Mutations in an antibody Fv against a bacterial glyoxalase-domain protein

Target, a bacterial glyoxalase/fosfomycin resistance/dioxygenase domain-containing protein: MRVLQQAIRIYTERNQWETAIQFYEVLLGVQCERRVHIAETNVEAAKVGGVLILAADQEILDELRLVNAVYYVDSLDESFSWLKTKGAEILHEPQTVTGGRNLTARHPDGLVVEYFEPAKKKENA

Starting Fv: VH: QVQLQESGPGLVKPSQTLSLTCSFSGFSLKRLFTAVGWIRQPSGKGLEWLAYIRYDGKERYNPSLKSRLTISKDTSKNQVSLKITSVTAADTAVYFCARRYAKAFDYWGQGTLVTVSS VL: DIQMTQSTSSLSASVGDRVTITCRASQRISNNFAWYQQKPGKAVKLLIYYANNLQSGVPSRFSGSGSGTDYTLTISSLQQEDFATYFCQQYKSHPYTFGQGTKLEIK

Co-folded model of the target and the binder:
């Protein structure tokens, strides 16, 4: 099990999403890496360096706000097993989502983290 | 595969409490954006949303019925229950349970008829 | 409460026809909108979510369109199994509300 990357999660209204992206692009000195539409929840997600900026309807944001961070992992199943042995609370078990698989856990210290395993990318280029 | 099945009393007398149970399989009510809810349909009429309960325990009710509705879950049994107090003939309907994923109801049970009759 | 109106209660069409069913919301719902299919004796089936996204397992002849207050369901080539009642639903705000339904009858 390895944490490959981590990001702080930022929650915005839809009309503030582009503004927030620009703010963090300037602050962090990097361009937005990825913009993703998640159809099932109608969420817009943008990754800017170590920040993941989420825009959605208020009801969806209210469900998501407890999650402080995302850890990108090489193996969600190993992460799941390890977290259970270390006293983490599993808030939801592994599930398929847009772009891969995830689970959410509360660490023993109270930090709430989404663990995300990206799906393998198609080799088209 | 996702399945939901309603169970209920079939017949209830006016002023009594109607109790319904949704038993489900093929998913866990411990997953993000997942909820189980209740929708009813009186004979020859449209659908009326009643309530849902989310994976994290948050409950939402149709405001017009909120004073009479109680939704609860037993995650260990994969069950969600609905109680409707002080029933009248207007509560006669087919009652559906359904999984709410994010905001849409993506899987439904086949429904159970409840008749309120003296 | 947001009212959902399906102005047509019944439609007749032949196999192979292109069919359009409409639904109007009493206020803007920002595509927080779904289409459902109901057949007697069967579970209700989600067809379209967020106005224009096809649910997994639903045939591609079904599509959704619209924005603001006006939404449509299109069946590009009607099949015998598409005889059903179709309901729209808004989920912009609570209470979630449904249209009255449009019964599609095969000639």
């Amino acid at each position: 099990m390895r944490v490959l990357q981590q990001a702080i999660r930022i929650y915005t209204e839809r009309n503030q999403w582009e503004t927030a992206i620009q703010f963090y692009e300037v602050l962090l000195g990097v361009q937005c890496e990825r913009r993703v539409h998640i159809a099932e929840t109608n969420v817009e997600a943008a990754k800017v360096g170590g920040v993941l900026i989420l825009a959605a309807d208020q009801e969806i944001l209210d469900e998501l706000r407890l999650v402080n961070a995302v850890y990108y992992v090489d193996s969600l199943d190993e992460s799941f097993s390890w977290l259970k042995t270390k006293g983490a609370e599993i808030l939801h078990e592994p599930q398929t989502v847009t772009g891969g698989r995830n689970l959410t856990a509360r660490h023993p210290d109270g930090l709430v983290v989404e663990y995300f395993e990206p799906a393998k990318k198609k080799e088209n280029a | 595969q996702v399945q939901l099945q309603e169970s209920g009393p079939g017949l209830v007398k006016p002023s009594q409490t109607l109790s319904l149970t949704c038993s489900f399989s093929g998913f866990s009510l411990k997953r993000l954006f997942t909820a189980v809810g209740w929708i009813r349909q009186p004979s020859g009429k449209g659908l009326e949303w009643l309530a849902y309960i989310r994976y994290d325990g948050k409950e939402r009710y149709n405001p017009s019925l909120k004073s009479r509705l109680t939704i609860s879950k037993d995650t260990s049994k994969n069950q969600v229950s609905l109680k409707i107090t002080s029933v009248t003939a207007a509560d006669t309907a087919v009652y559906f349970c359904a999984r709410r994923y994010a905001k849409a109801f993506d899987y439904w049970g086949q429904g159970t008829l409840v008749t309120v009759s003296s | 409460d947001i009212q959902m109106t399906q102005s047509t209660s019944s439609l007749s069409a032949s196999v192979g026809d292109r069919v359009t069913i409409t639904c109007r919301a009493s206020q803007r719902i920002s595509n927080n909108f779904a289409w459902y299919q109901q057949k007697p004796g069967k579970a209700v089936k989600l067809l379209i979510y967020y106005a224009n996204n096809l649910q997994s397992g639903v045939p591609s002849r079904f599509s959704g369109s619209g924005s603001g207050t006006d939404y449509t369901l299109t069946i590009s080539s009607l099949q015998q199994e598409d005889f059903a009642t179709y309901f729209c639903q808004q989920y912009k705000s609570h209470p979630y509300t449904f249209g009255q339904g449009t019964k599609l009858e095969i000639k």

The site mixes acidic and hydrophobic surface. Heavy-chain R100 and K103 form salt bridges with the target's D57, E59 and E63, while heavy-chain F33 rests against helical target residues T41, I60, E63 and L64. Numbering is sequential along each chain. All structures and binding changes are computed, not measured. The reference is the best design so far.

1. The predicted binding call for heavy-chain L32F, in CDR-H1, is a loss. The leucine lies against target H92, on a strand. The variant cannot be placed reliably, so poor accommodation of the larger ring is only an inference.

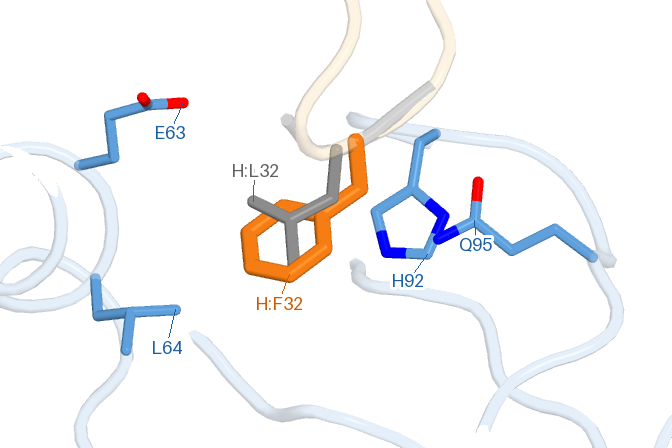
Heavy-chain L32F laid onto the earlier design's pose, with the old side chain gray, the new one orange and target E63, L64, H92 and Q95 blue. The close-ups each come from a single predicted structure, whose polar contacts are dashed; a bond that most other predictions lack is treated as absent in the text.

2. The heavy-chain F33L form is predicted to perform far better than the reference, and replaces it. This CDR-H1 residue keeps target E63 and L64 but gives up T41 and I60, while heavy-chain Y55 gains a hydrogen bond to the target's E63 backbone. A smaller hydrophobic side chain may let the loops settle more comfortably.

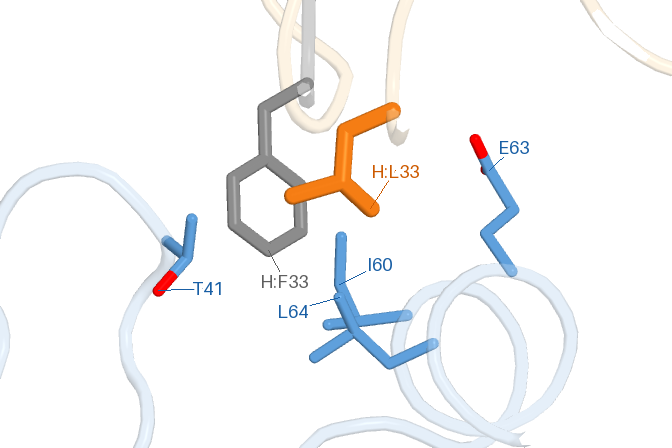
Heavy-chain F33L with target T41, I60, E63 and L64.

3. The heavy-chain K103I variant is expected to engage the target less strongly than the reference. In CDR-H3, the lysine pairs with target D57 and lies along E59 and I60; isoleucine retains only I60. Removing a positive charge from this acidic patch probably explains the decline.

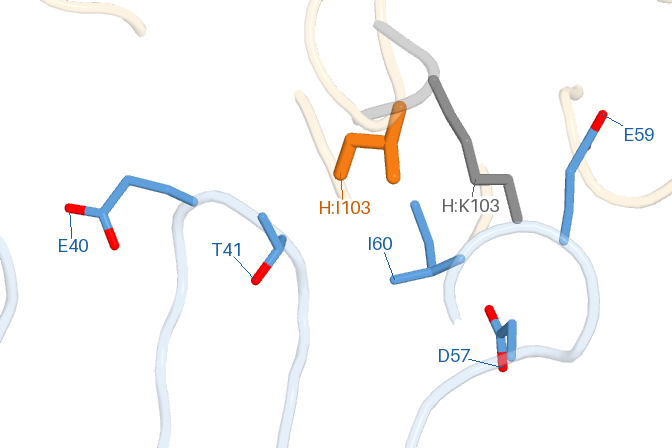
Heavy-chain K103I with target D57, E59 and I60.

4. With heavy-chain R31W, in CDR-H1, the modelled complex weakens. Arginine touches target H92 and hydrogen-bonds to Q95. Tryptophan spreads over target L91, H92 and E93 without that bond, and heavy-chain L32 and Y55 lose target V67 and L66, respectively. The bulky ring may displace neighboring packing.

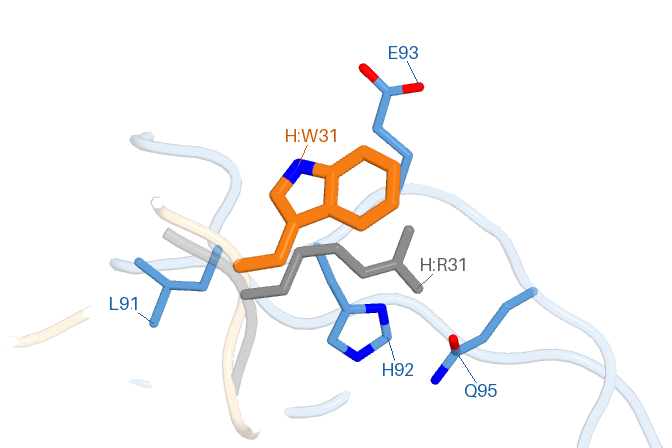
Heavy-chain R31W with target L91, H92, E93 and Q95.

5. The computed call for heavy-chain L32V with heavy-chain Y55F is a large gain, and both are carried forward. Valine adds target L64 to the leucine's L66 and V67 contacts. In CDR-H2, phenylalanine stays against target E63 and L66 but lacks the tyrosine's hydrogen bond. Nearby, heavy-chain S28 now bonds to the target's L91 backbone and touches H92, and heavy-chain K30 pairs with target E89. These gains apparently outweigh lost bonds to target E59, though neither mutation can be credited alone.

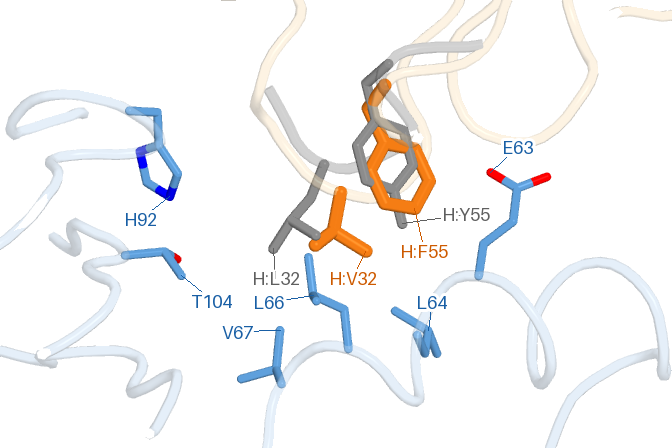
Heavy-chain L32V and Y55F with target E63, L64, L66 and V67.

6. The heavy-chain V32F form performs far worse than the reference in the prediction. The ring keeps valine's partners and adds target E63 and H92, while its backbone bonds to that of target L91. However, heavy-chain S28 loses target L91 and H92, and heavy-chain K30 also leaves L91. Extra bulk seems to unseat the adjoining loop.

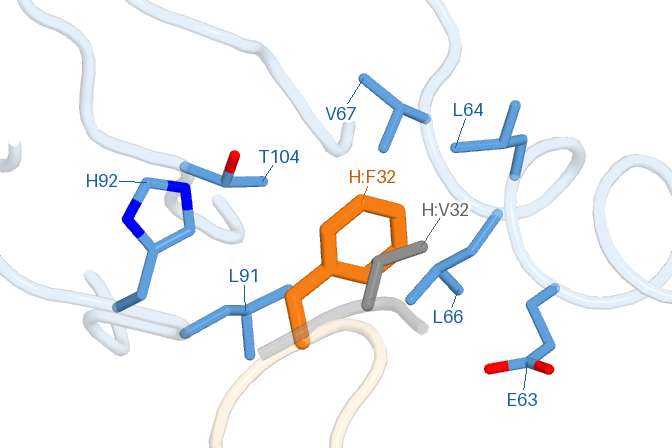
Heavy-chain V32F with target L64, L66, V67, L91 and H92.

7. The variant combining heavy-chain L33I and F55R is predicted to engage the target far less strongly than the reference. Isoleucine loses target I60, which leucine reaches in the current reference. Arginine abandons the ring's packing on target E63 and L66 and approaches target R106. Charge repulsion is plausible, but the two effects are not separated.

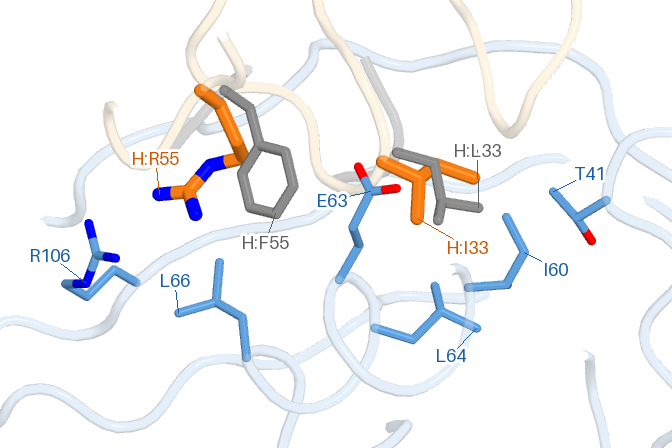
Heavy-chain L33I and F55R with target I60, E63, L66 and R106.

8. Owing to heavy-chain L33F, the modelled complex weakens greatly. Both side chains meet target T41, I60, E63 and L64. Heavy-chain Y101 loses target T41, while heavy-chain R100 regains its bridge to target E59. These contacts do not explain so large a drop, although it agrees with trial 2.

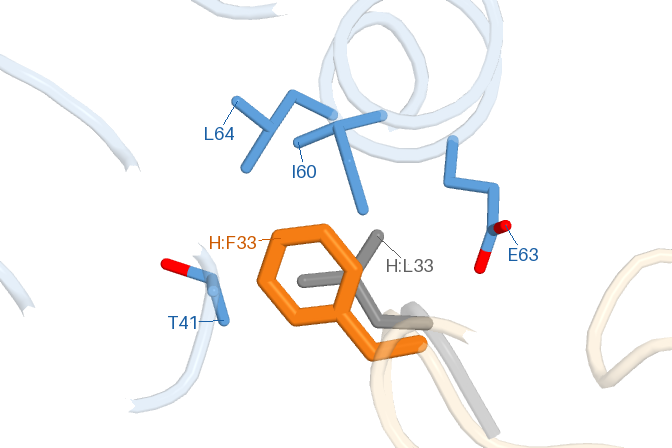
Heavy-chain L33F with target T41, I60, E63 and L64.

9. The predicted call for heavy-chain V32Y is a loss. Tyrosine keeps valine's packing, adds target H92 and makes hydrogen bonds to the target backbone at L64 and L91. Polar contacts also form elsewhere, but heavy-chain S28 and K30 lose the same strand contacts as in trial 6, which may matter more.

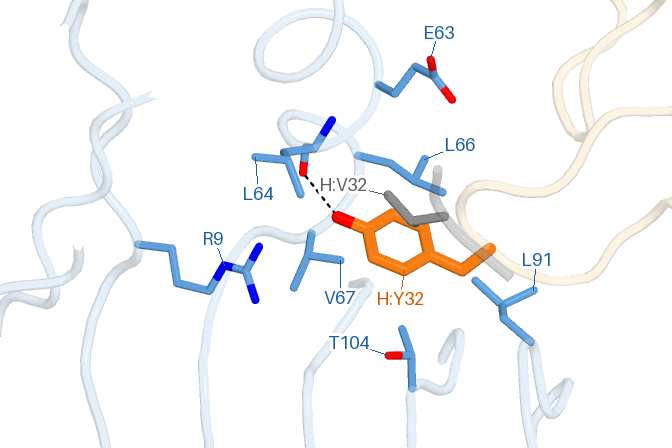
Heavy-chain V32Y with target L64, L66, V67 and L91.

10. The heavy-chain V32I form is computed to perform worse than the reference. Isoleucine holds target L64 and L66 but loses V67. Heavy-chain S28 leaves the strand, and the bridge between heavy-chain K30 and target E89 breaks. Even one added carbon appears to shift the loop.

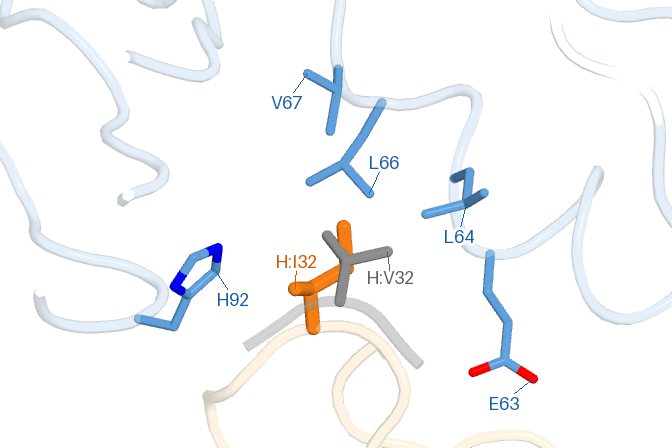
Heavy-chain V32I with target L64, L66, V67 and H92.

11. The heavy-chain V32M variant is expected to engage the target far less strongly than the reference. Methionine touches target L64, L66 and V67, as valine does, yet heavy-chain S28 and K30 suffer the same losses as in trial 10. Flexibility does not seem to compensate for length.

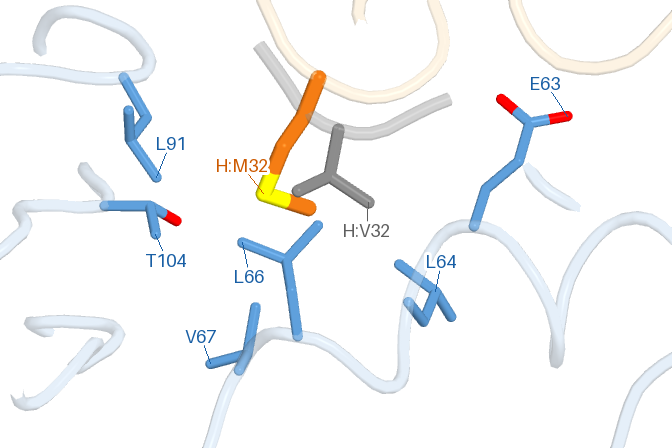
Heavy-chain V32M with target L64, L66, V67 and L91.

12. With heavy-chain A104K and light-chain N32D, the modelled complex strengthens, and this variant becomes the reference. In CDR-H3, alanine has no lasting target contact, whereas lysine reaches the target's E40 backbone with a hydrogen bond. In CDR-L1, asparagine only grazes target D57, and aspartate puts a like charge beside it. Heavy-chain R100 and light-chain Y96 recover their bonds to target E59. The added bonds may outweigh the repulsion, but neither mutation is tested alone.

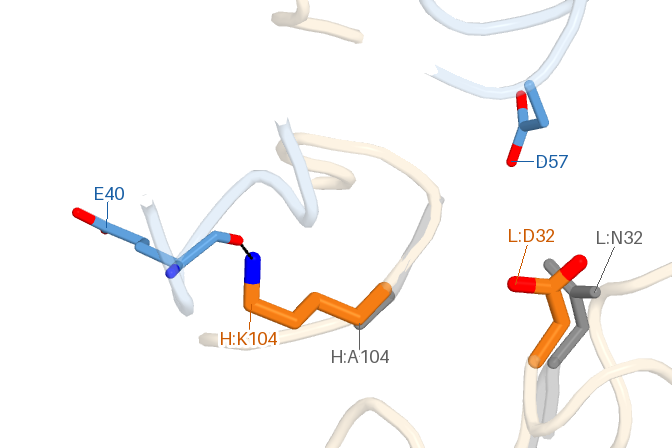
Heavy-chain A104K and light-chain N32D with target E40 and D57.

13. The predicted call for heavy-chain R31Q is essentially no change, so arginine stays. Glutamine keeps target H92 but loses the hydrogen bond to Q95. That bond and the charge thus seem dispensable, pointing to bulk as the problem in trial 4.

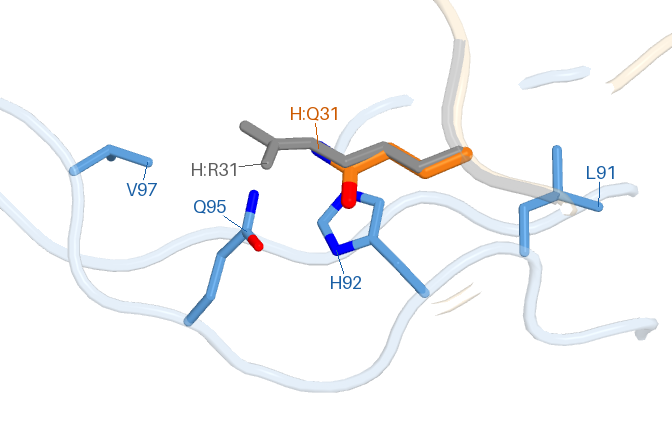
Heavy-chain R31Q with target L91, H92, Q95 and V97.

14. The heavy-chain V32Y form, built on the newer reference, is predicted to perform far worse. Valine here contacts target L66 and V67; tyrosine keeps V67 but trades L66 for L64 and T104. Heavy-chain S28 leaves the strand and heavy-chain K30 loses target E89, again suggesting a displaced loop.

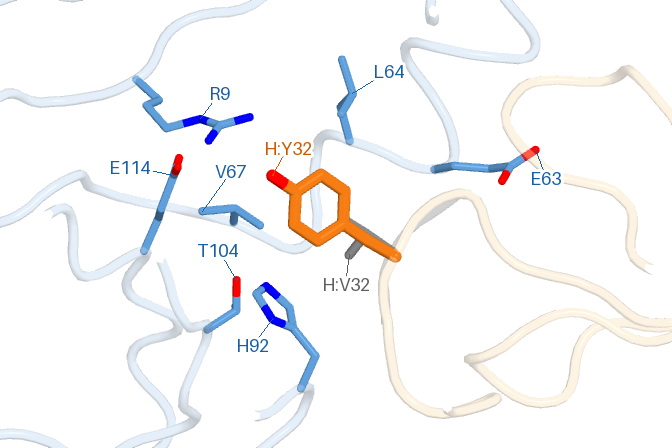
Heavy-chain V32Y with target L64, V67, H92 and T104.

The best design comes from trial 12 and is predicted to bind far better than the start. It carries heavy-chain L32V, F33L, Y55F and A104K, and light-chain N32D.

Final Fv: VH: QVQLQESGPGLVKPSQTLSLTCSFSGFSLKRVLTAVGWIRQPSGKGLEWLAYIRFDGKERYNPSLKSRLTISKDTSKNQVSLKITSVTAADTAVYFCARRYAKKFDYWGQGTLVTVSS VL: DIQMTQSTSSLSASVGDRVTITCRASQRISNDFAWYQQKPGKAVKLLIYYANNLQSGVPSRFSGSGSGTDYTLTISSLQQEDFATYFCQQYKSHPYTFGQGTKLEIK

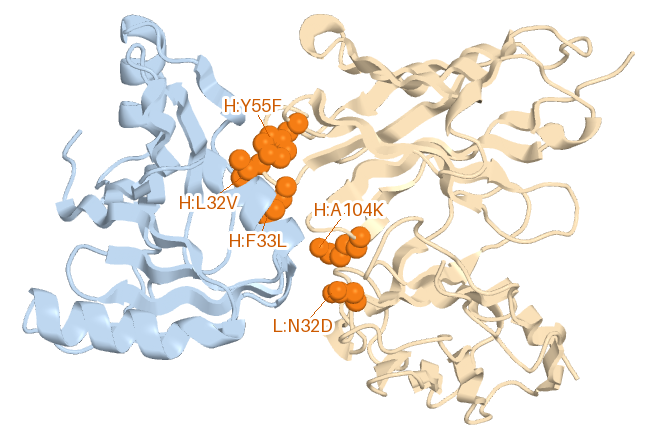
The final complex, with the target pale blue, the binder pale orange and side chains that differ from the start as orange spheres.

The predictions favor compact hydrophobic residues against the target's I60 to V67 stretch: valine at heavy-chain 32 and leucine at heavy-chain 33, with an aromatic ring at heavy-chain 55 alongside. This arrangement appears to let heavy-chain S28 and K30 hold the target strand at E89, L91 and H92. Heavy-chain 31 accepts arginine or glutamine. The target's acidic D57, E59 and E63 suit positive side chains at heavy-chain 100 and 103, while lysine at heavy-chain 104 is supported only together with light-chain D32.

On the heavy chain, the predictions disfavor side chains larger than valine at 32, phenylalanine at 33, tryptophan at 31, isoleucine at 103, and isoleucine at 33 combined with arginine at 55. Added contact at one position appears a poor trade when it costs neighboring residues their hold on the target.